# Designing a minibinder for a Lysobacter LprI-like protein

The target is a lysozyme inhibitor LprI-like N-terminal domain-containing protein from Lysobacter: MSKFTLLKHAALVTALSLGCGCASAARPGTGKAPEPAAPEEDCLVVGDTQTRELCFSRKPEAEIEECERMRPFACKPYRDMHRLDRELAALTRDLSARAQKRYAAYAEDDAAYLGDLSAYIDASGEAWAASRDADCLLEPFAQGMSRREAGGLTEACRVERTQARIARLKEIVSTFK

The starting binder has 67 residues: MSEESKRVEEEVRPQFEKLLEILRKKGELTDEIYDDVMDIYAIILFLIEKGFNKQARELMRQLMALA

In silico complex, binder last:
């Protein structure tokens, strides 16, 4: 029995002494989440990280904001990613549009130039996102995260990496005066 | 919730986050230990909600001392 298990039992006794017996009927759980029984609308009970991401990506923003209000520790990184994904998509479109405008004359000598430019912008984004996702599975895991932490730490990693990418793209976009 | 309870909650959250980081770096954050420390943290938050802020702080100190 670990020292943490012993402290937990002592803390439960203390809480019962202070809060009378009715507090024990509403006691916090063991921290072990039940397996999802009906996960259709609650993305947090989805165990697979990629599937959970897809679940959140389909939610309207108001629903994700309510999740953060009710469960801020668990939901915040998914709300952040929902917003950042939209910002990144918009910034990528802005970059492509500005580059198309800047180099429009090149299409006179090379009909494929502007199409290739757009394709390379998109391919760069896809490769970066795949690298981000793989690194964010690896880094928290290799540093000893509990499996219970996996969704939150992986998603926080994705938030940080996406913020950095957005900052870089904003710098690039600013060069197209 | 009282202003004191709000301050106590804001005080203990970073300590708990640091606890998890310490245990993770030591290779001690097994699922069983994670579940136990999350349960203790839930008890701390329950004590704060009920206004037992002194007891909540003391429990947080005891928890950090085990790390």
């Amino acid at each position: 029995m670990s020292k943490f298990t012993l402290l937990k039992h002592a803390a439960l006794v203390t809480a019962l002494s202070l809060g009378c017996g009715c507090a024990s009927a509403a006691r916090p759980g063991t921290g072990k989440a039940p397996e999802p029984a009906a996960p259709e609308e609650d993305c947090l009970v989805v165990g697979d990280t990629q599937t959970r991401e897809l679940c959140f990506s389909r939610k309207p923003e108001a629903e994700i904001e309510e999740c953060e209000r009710m469960r801020p520790f668990a939901c915040k990184p998914y709300r952040d990613m929902h917003r950042l994904d939209r910002e990144l998509a918009a910034l990528t479109r802005d970059l492509s549009a500005r580059a198309q405008k800047r180099y429009a004359a090149y299409a006179e000598d090379d009909a494929a130039y502007l199409g290739d430019l757009s394709a390379y912008i998109d391919a760069s984004g896809e490769a970066w996102a795949a690298s981000r996702d793989a690194d964010c599975l690896l880094e928290p895991f290799a540093q000893g995260m509990s499996r219970r932490e996996a969704g939150g730490l992986t998603e926080a990693c994705r938030v940080e990496r996406t913020q950095a990418r957005i900052a870089r793209l904003k710098e690039i976009v600013s060069t197209f005066k | 919730m009282s202003e004191e309870s709000k301050r106590v909650e804001e005080e203990v959250r970073p300590q708990f986050e640091k606890l998890l980081e310490i245990l993770r770096k030591k290779g001690e954050l097994t699922d069983e230990i994670y579940d136990d420390v999350m349960d203790i943290y839930a008890i701390i938050l329950f004590l704060i909600e009920k206004g037992f802020n002194k007891q909540a702080r003391e429990l947080m100190r005891q928890l950090m001392a085990l790390a």

The binder's three helices meet the target's N-terminal helix, from Lys3 to Leu18, and also reach target Phe73, Arg148 and Glu149. All structures and binding effects here are predictions from computer models, not measurements. Every swap is made in the binder, on the best design so far, called the current lead.

## Design 1

What happens when Glu21 to Lys in helix 1 accompanies Asp31 to Met in helix 2?

Result: The design is predicted to bind worse. Glu21 has no steady contact, whereas Asp31 hydrogen-bonds to the target's Arg147 backbone and rests against its Arg148. The variant cannot be placed reliably, and neither swap can be singled out.

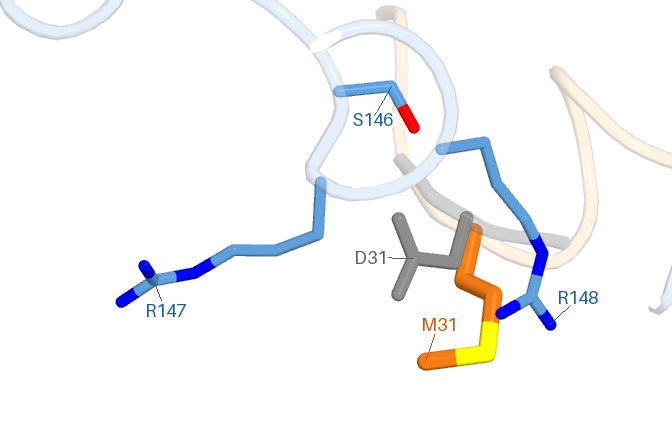
Asp31 to Met, overlaid on the earlier pose near target Arg147 and Arg148, with the old side chain gray, the new one orange and target residues blue. Each close-up shows one of several predicted models, with close polar atoms joined by dashes; the text follows the consensus of the predictions, so the two can differ.

## Design 2

How does Asp31 to Met fare alone?

Result: It underperforms in silico, again with an uncertain binding position. Methionine lacks aspartate's charge and hydrogen-bonding oxygens, which probably suit the target's arginine-bearing loop. The starting design stays the current lead.

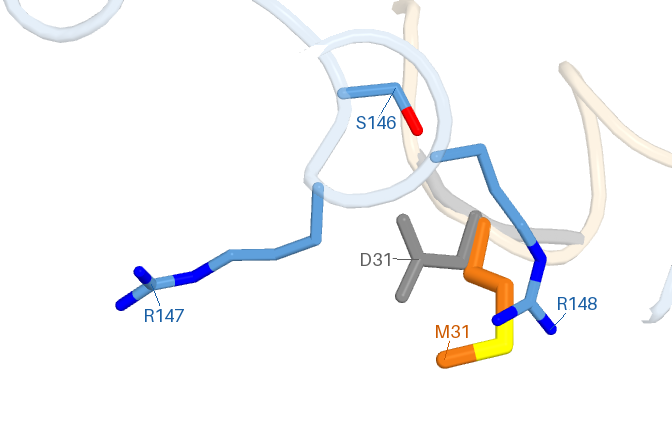
Asp31 to Met, superimposed on the earlier pose beside target Ser146, Arg147 and Arg148.

## Design 3

What follows from Asp35 to Glu in helix 2 with Gln55 to Glu in helix 3?

Result: This is a poorer predicted binder, with no dependable model of the complex. Originally, Asp35 forms a salt bridge with target Arg148, and Gln55 touches target Leu18. A longer acid might misalign the bridge, or a new charge might sit badly beside leucine.

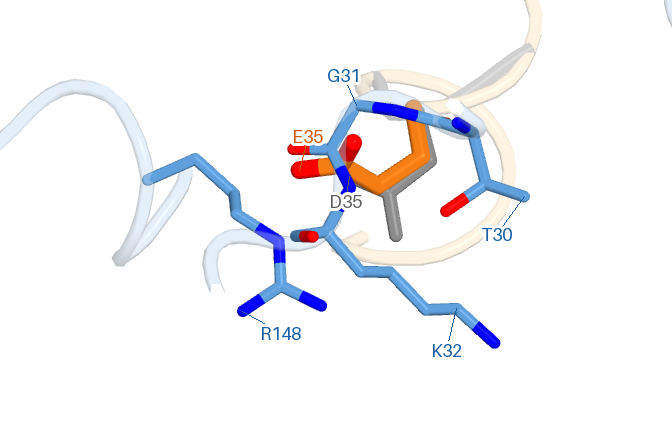
Asp35 to Glu, overlaid on the earlier pose near target Lys32 and Arg148.

## Design 4

What does Arg13 to Tyr do in helix 1?

Result: Predicted binding is about the same. Arginine only grazes target Phe73, while tyrosine packs against it. That aromatic contact brings no clear gain here, so the swap is not kept.

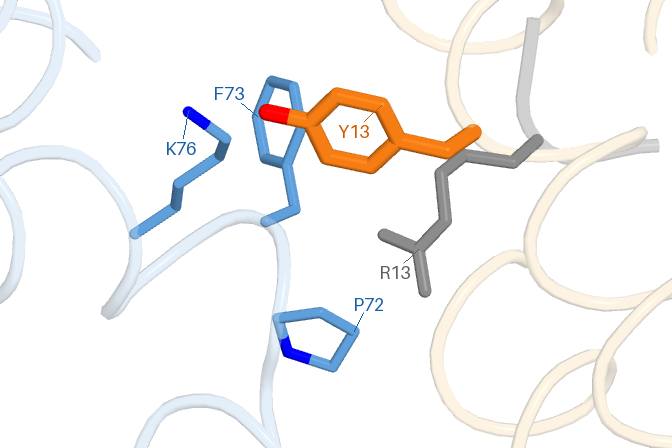
Arg13 to Tyr beside target Pro72, Phe73 and Lys76.

## Design 5

How does helix 3 respond to Leu63 to Tyr?

Result: The variant is predicted to bind worse. Leucine nestles against target Phe4 and Leu7; with tyrosine, the binder's placement becomes uncertain. A larger, rigid ring may fit this hydrophobic spot poorly.

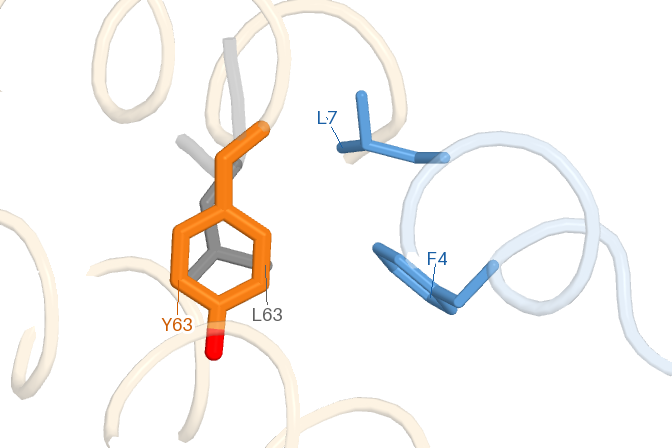
Leu63 to Tyr near target Phe4 and Leu7.

## Design 6

What about Leu59 to His, one turn earlier?

Result: This swap underperforms in silico and yields no trustworthy pose. Leucine covers target Leu7 and Ala11, nonpolar side chains that would offer a polar imidazole no hydrogen bonds.

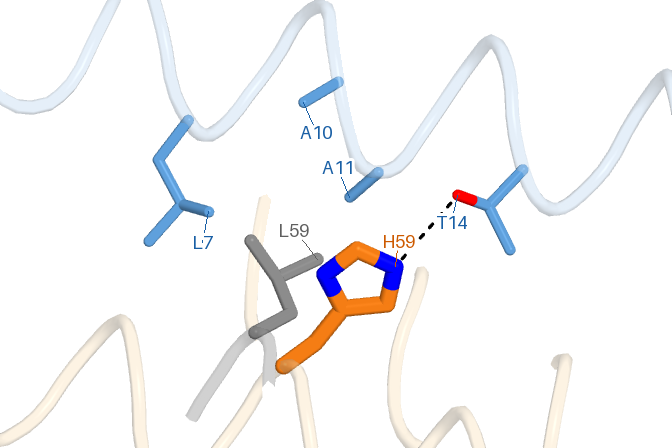
Leu59 to His near target Leu7, Ala10 and Ala11.

## Design 7

What comes of Glu17 to Arg in helix 1 together with Leu45 to Phe in helix 2?

Result: The pair makes a better predicted binder and becomes the current lead. Phe45 packs against target Pro72, where leucine had no lasting contact; aromatic rings often stack well on proline. Arg17 only brushes target Phe73 and Ala156, whereas glutamate lay against Phe73.

Binder Arg13, Leu20 and Ala42 also gain contacts with target Lys76, Phe73 and Pro72, respectively. Closer engagement of this helix may explain the gain, but neither swap is tested alone.

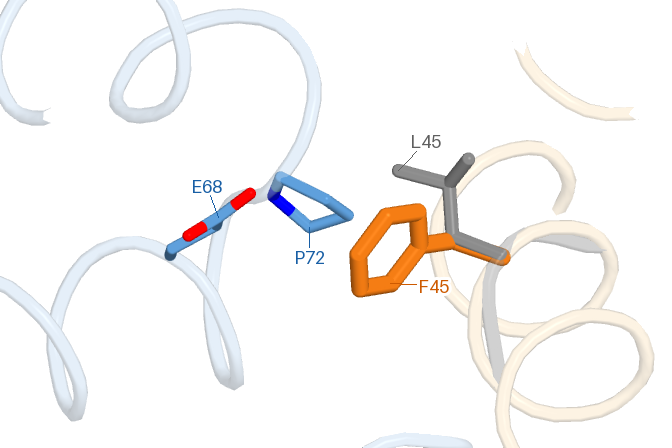
Leu45 to Phe near target Glu68 and Pro72, with the old binder superimposed on the new pose.

## Design 8

How does Arg13 to Tyr fare in this background?

Result: It is predicted to bind far better and takes over as the current lead. Tyrosine keeps arginine's contacts with target Phe73 and Lys76 and adds Pro77. Binder Glu9 and Glu10 gain salt bridges to target Arg79 and Lys76, though Glu9 also approaches the like-charged target Glu68.

The same swap was neutral in design 4. Arg17 and Phe45 may have positioned the binder so that the ring can cover more surface.

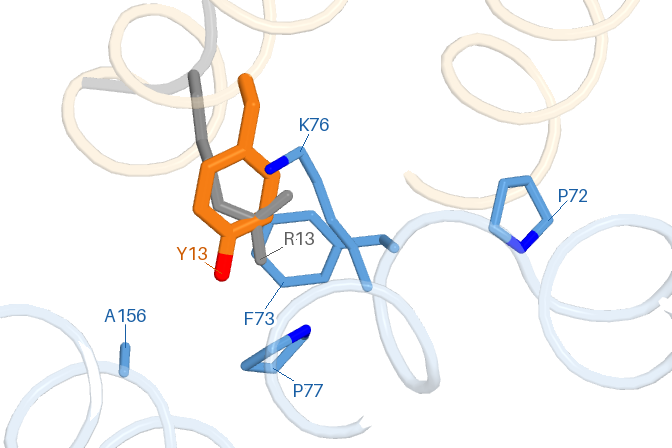
Arg13 to Tyr among target Phe73, Lys76 and Pro77.

## Design 9

What do Ile33 to Trp and Asp36 to His do in helix 2?

Result: Together they underperform in silico. Tryptophan extends isoleucine's contact with target Phe4 to Ser2 and Lys3. Histidine hydrogen-bonds to target Thr5 and Lys8 but lacks aspartate's salt bridge to Lys8. Losing that charge pair may outweigh the added packing, though either swap could be responsible.

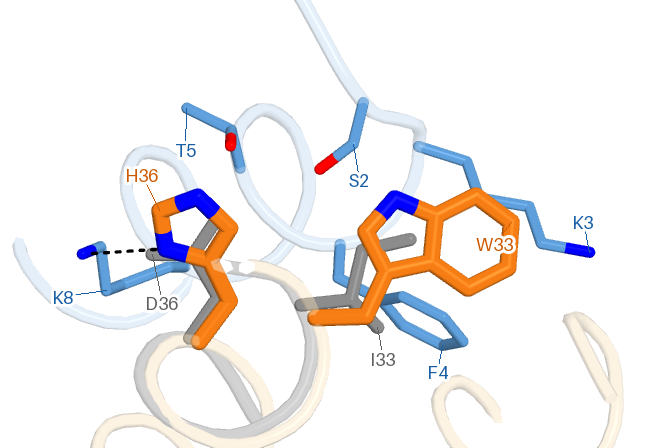
Ile33 to Trp and Asp36 to His near target Phe4, Thr5 and Lys8.

## Design 10

What is the effect of Met38 to Glu in helix 2?

Result: The design outperforms the current lead in silico and replaces it. Methionine's contact with target Phe73 gives way to a salt bridge with target Arg71, and binder Asp31 gains a backbone hydrogen bond with target Arg148. Pairing the charges probably helps more than touching a ring that other binder residues already cover.

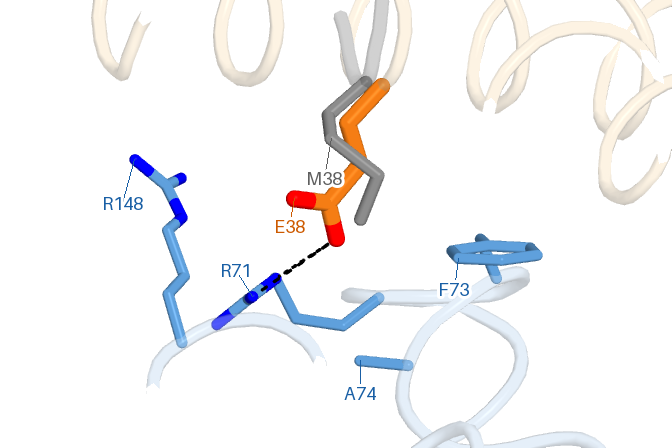
Met38 to Glu beside target Arg71 and Phe73.

## Design 11

How do Phe46 to Tyr in helix 2 and Leu66 to Glu in helix 3 fare?

Result: They give a poorer predicted binder. Phenylalanine lies against target Cys22 and Arg69, but tyrosine meets Ala15 instead. Glu66 retains target Phe4 and a backbone hydrogen bond to Lys3, yet loses leucine's packing against Lys3 and Leu7. Either the shifted ring or a charge on this hydrophobic patch could be costly.

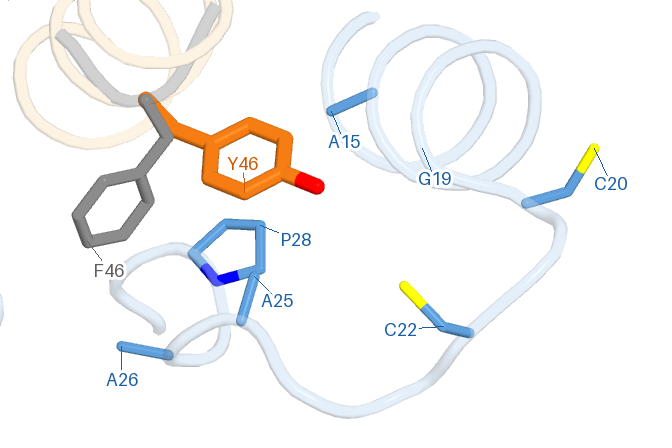
Phe46 to Tyr near target Ala15, Cys20 and Cys22.

## Design 12

What happens with Tyr13 to Met and Arg24 to Tyr, both in helix 1?

Result: This design is predicted to bind far worse, and its position on the target is unresolved. The swaps remove both the ring covering target Phe73, Lys76 and Pro77 and the arginine that touches target Met145 and pairs with Glu149. Both losses may contribute.

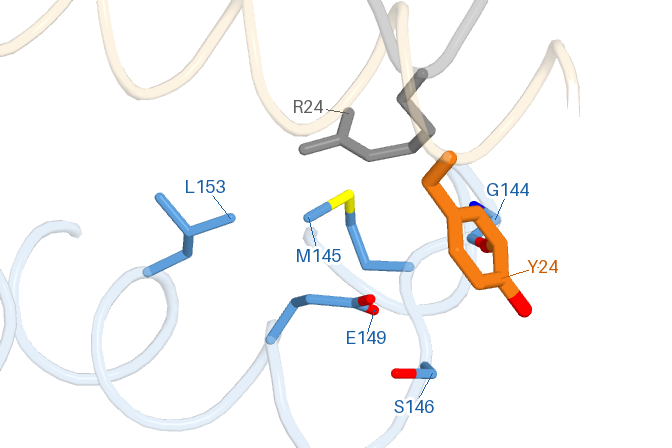
Arg24 to Tyr near target Met145, Glu149 and Leu153.

## Design 13

And Tyr13 to Arg, combined with Ala42 to Glu in helix 2?

Result: The combination underperforms by a wide margin in silico. Arg13 holds none of tyrosine's contacts, and binder Glu10 loses its bridge to target Lys76. Glu42 trades alanine's contact with target Pro72 for Arg71, Phe73 and a hydrogen bond to the Ala74 backbone. Design 8 suggests that losing tyrosine matters, leaving glutamate's share unclear.

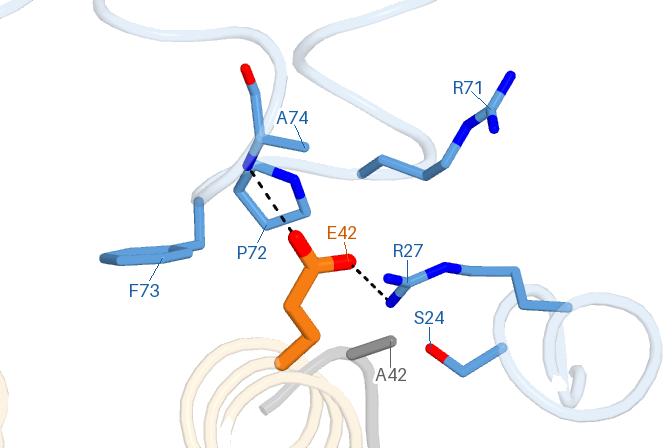
Ala42 to Glu among target Arg71, Pro72, Phe73 and Ala74.

## Design 14

What does Val37 to Ala do in helix 2?

Result: Predicted binding is essentially unchanged, and the current lead keeps valine. Alanine still reaches target Phe4, although binder Leu66 loses its backbone hydrogen bond to target Lys3. Valine's extra bulk appears dispensable.

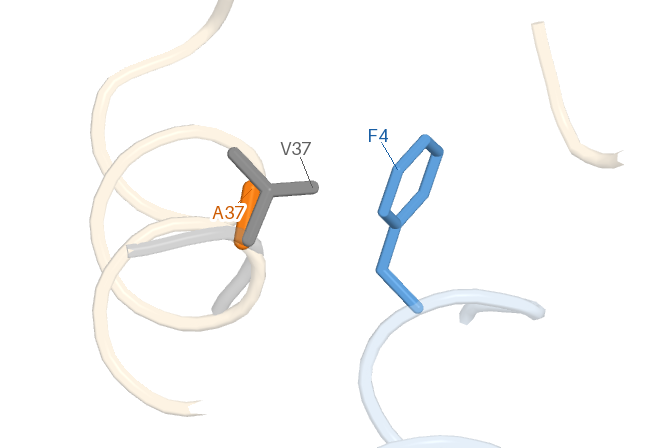
Val37 to Ala beside target Phe4.

## Design 15

How does Leu63 to Trp fare in helix 3?

Result: It is a poorer predicted binder. Tryptophan still meets target Phe4 and Leu7, but binder Leu59 loses target Leu7, and binder Arg17 loses a salt bridge to target Glu160. As with tyrosine, a bulky ring may disturb the surrounding fit.

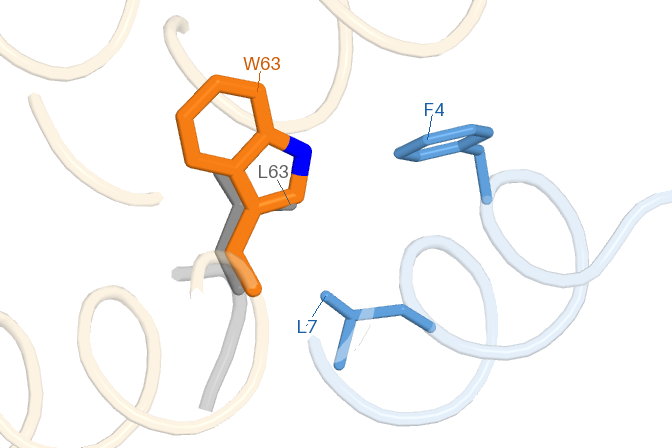
Leu63 to Trp beside target Phe4 and Leu7.

## Design 16

What follows from Arg24 to Val in helix 1 with Asp39 to Trp in helix 2?

Result: The pair is predicted to bind worse. Valine still touches target Met145, and tryptophan spreads from target Lys8 to Arg27 and Thr30. However, the salt bridges from Arg24 to target Glu149 and from Asp39 to target Lys8 both disappear, and the added packing apparently cannot compensate.

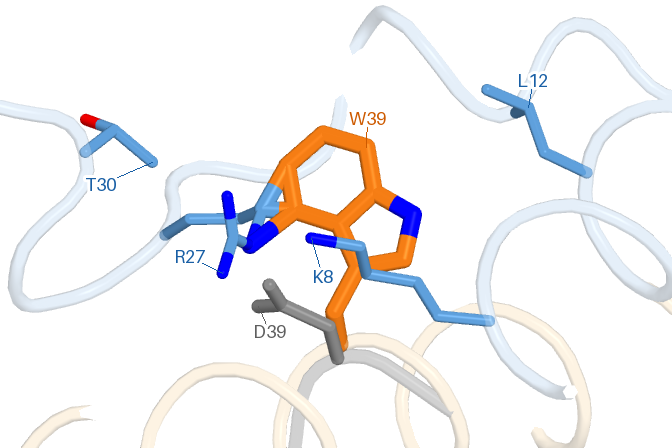
Asp39 to Trp near target Lys8, Arg27 and Thr30.

## What this target wants

Design 10 is the best overall, carrying Arg13 to Tyr, Glu17 to Arg, Met38 to Glu and Leu45 to Phe. It is predicted to bind far better than the start, with a confidently modelled interface.

Its sequence is: MSEESKRVEEEVYPQFRKLLEILRKKGELTDEIYDDVEDIYAIIFFLIEKGFNKQARELMRQLMALA

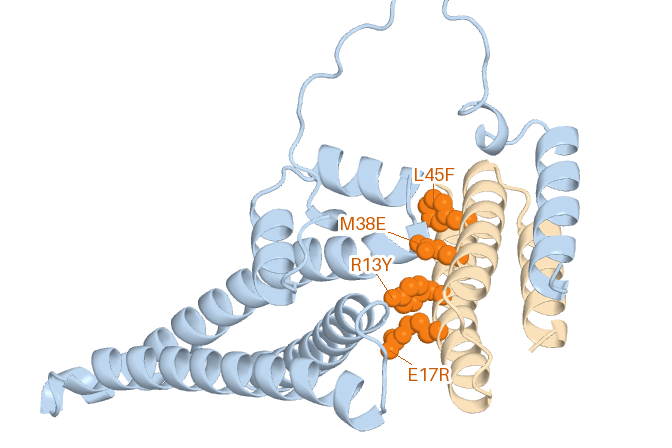
The final complex, with the target pale blue, the binder pale orange and side chains that differ from the start as orange spheres.

The predictions favor aromatic coverage of the target's Pro72 to Pro77 stretch, with binder Tyr13 supported by the Arg17 and Phe45 pair. Against target Phe4, Leu7 and Ala11, they favor aliphatic side chains: leucine at binder positions 59 and 63, and possibly 66. Position 37 tolerates either valine or alanine.

Around these patches, the models favor complementary charges, notably binder Glu38 for target Arg71 and Asp31 near target Arg148. Paired swaps also suggest keeping binder Asp35 for target Arg148, Asp36 and Asp39 for target Lys8, and Arg24 for target Glu149. The predictions argue against histidine at 59, large rings at 63, methionine at 31, and giving up salt bridges for extra bulk.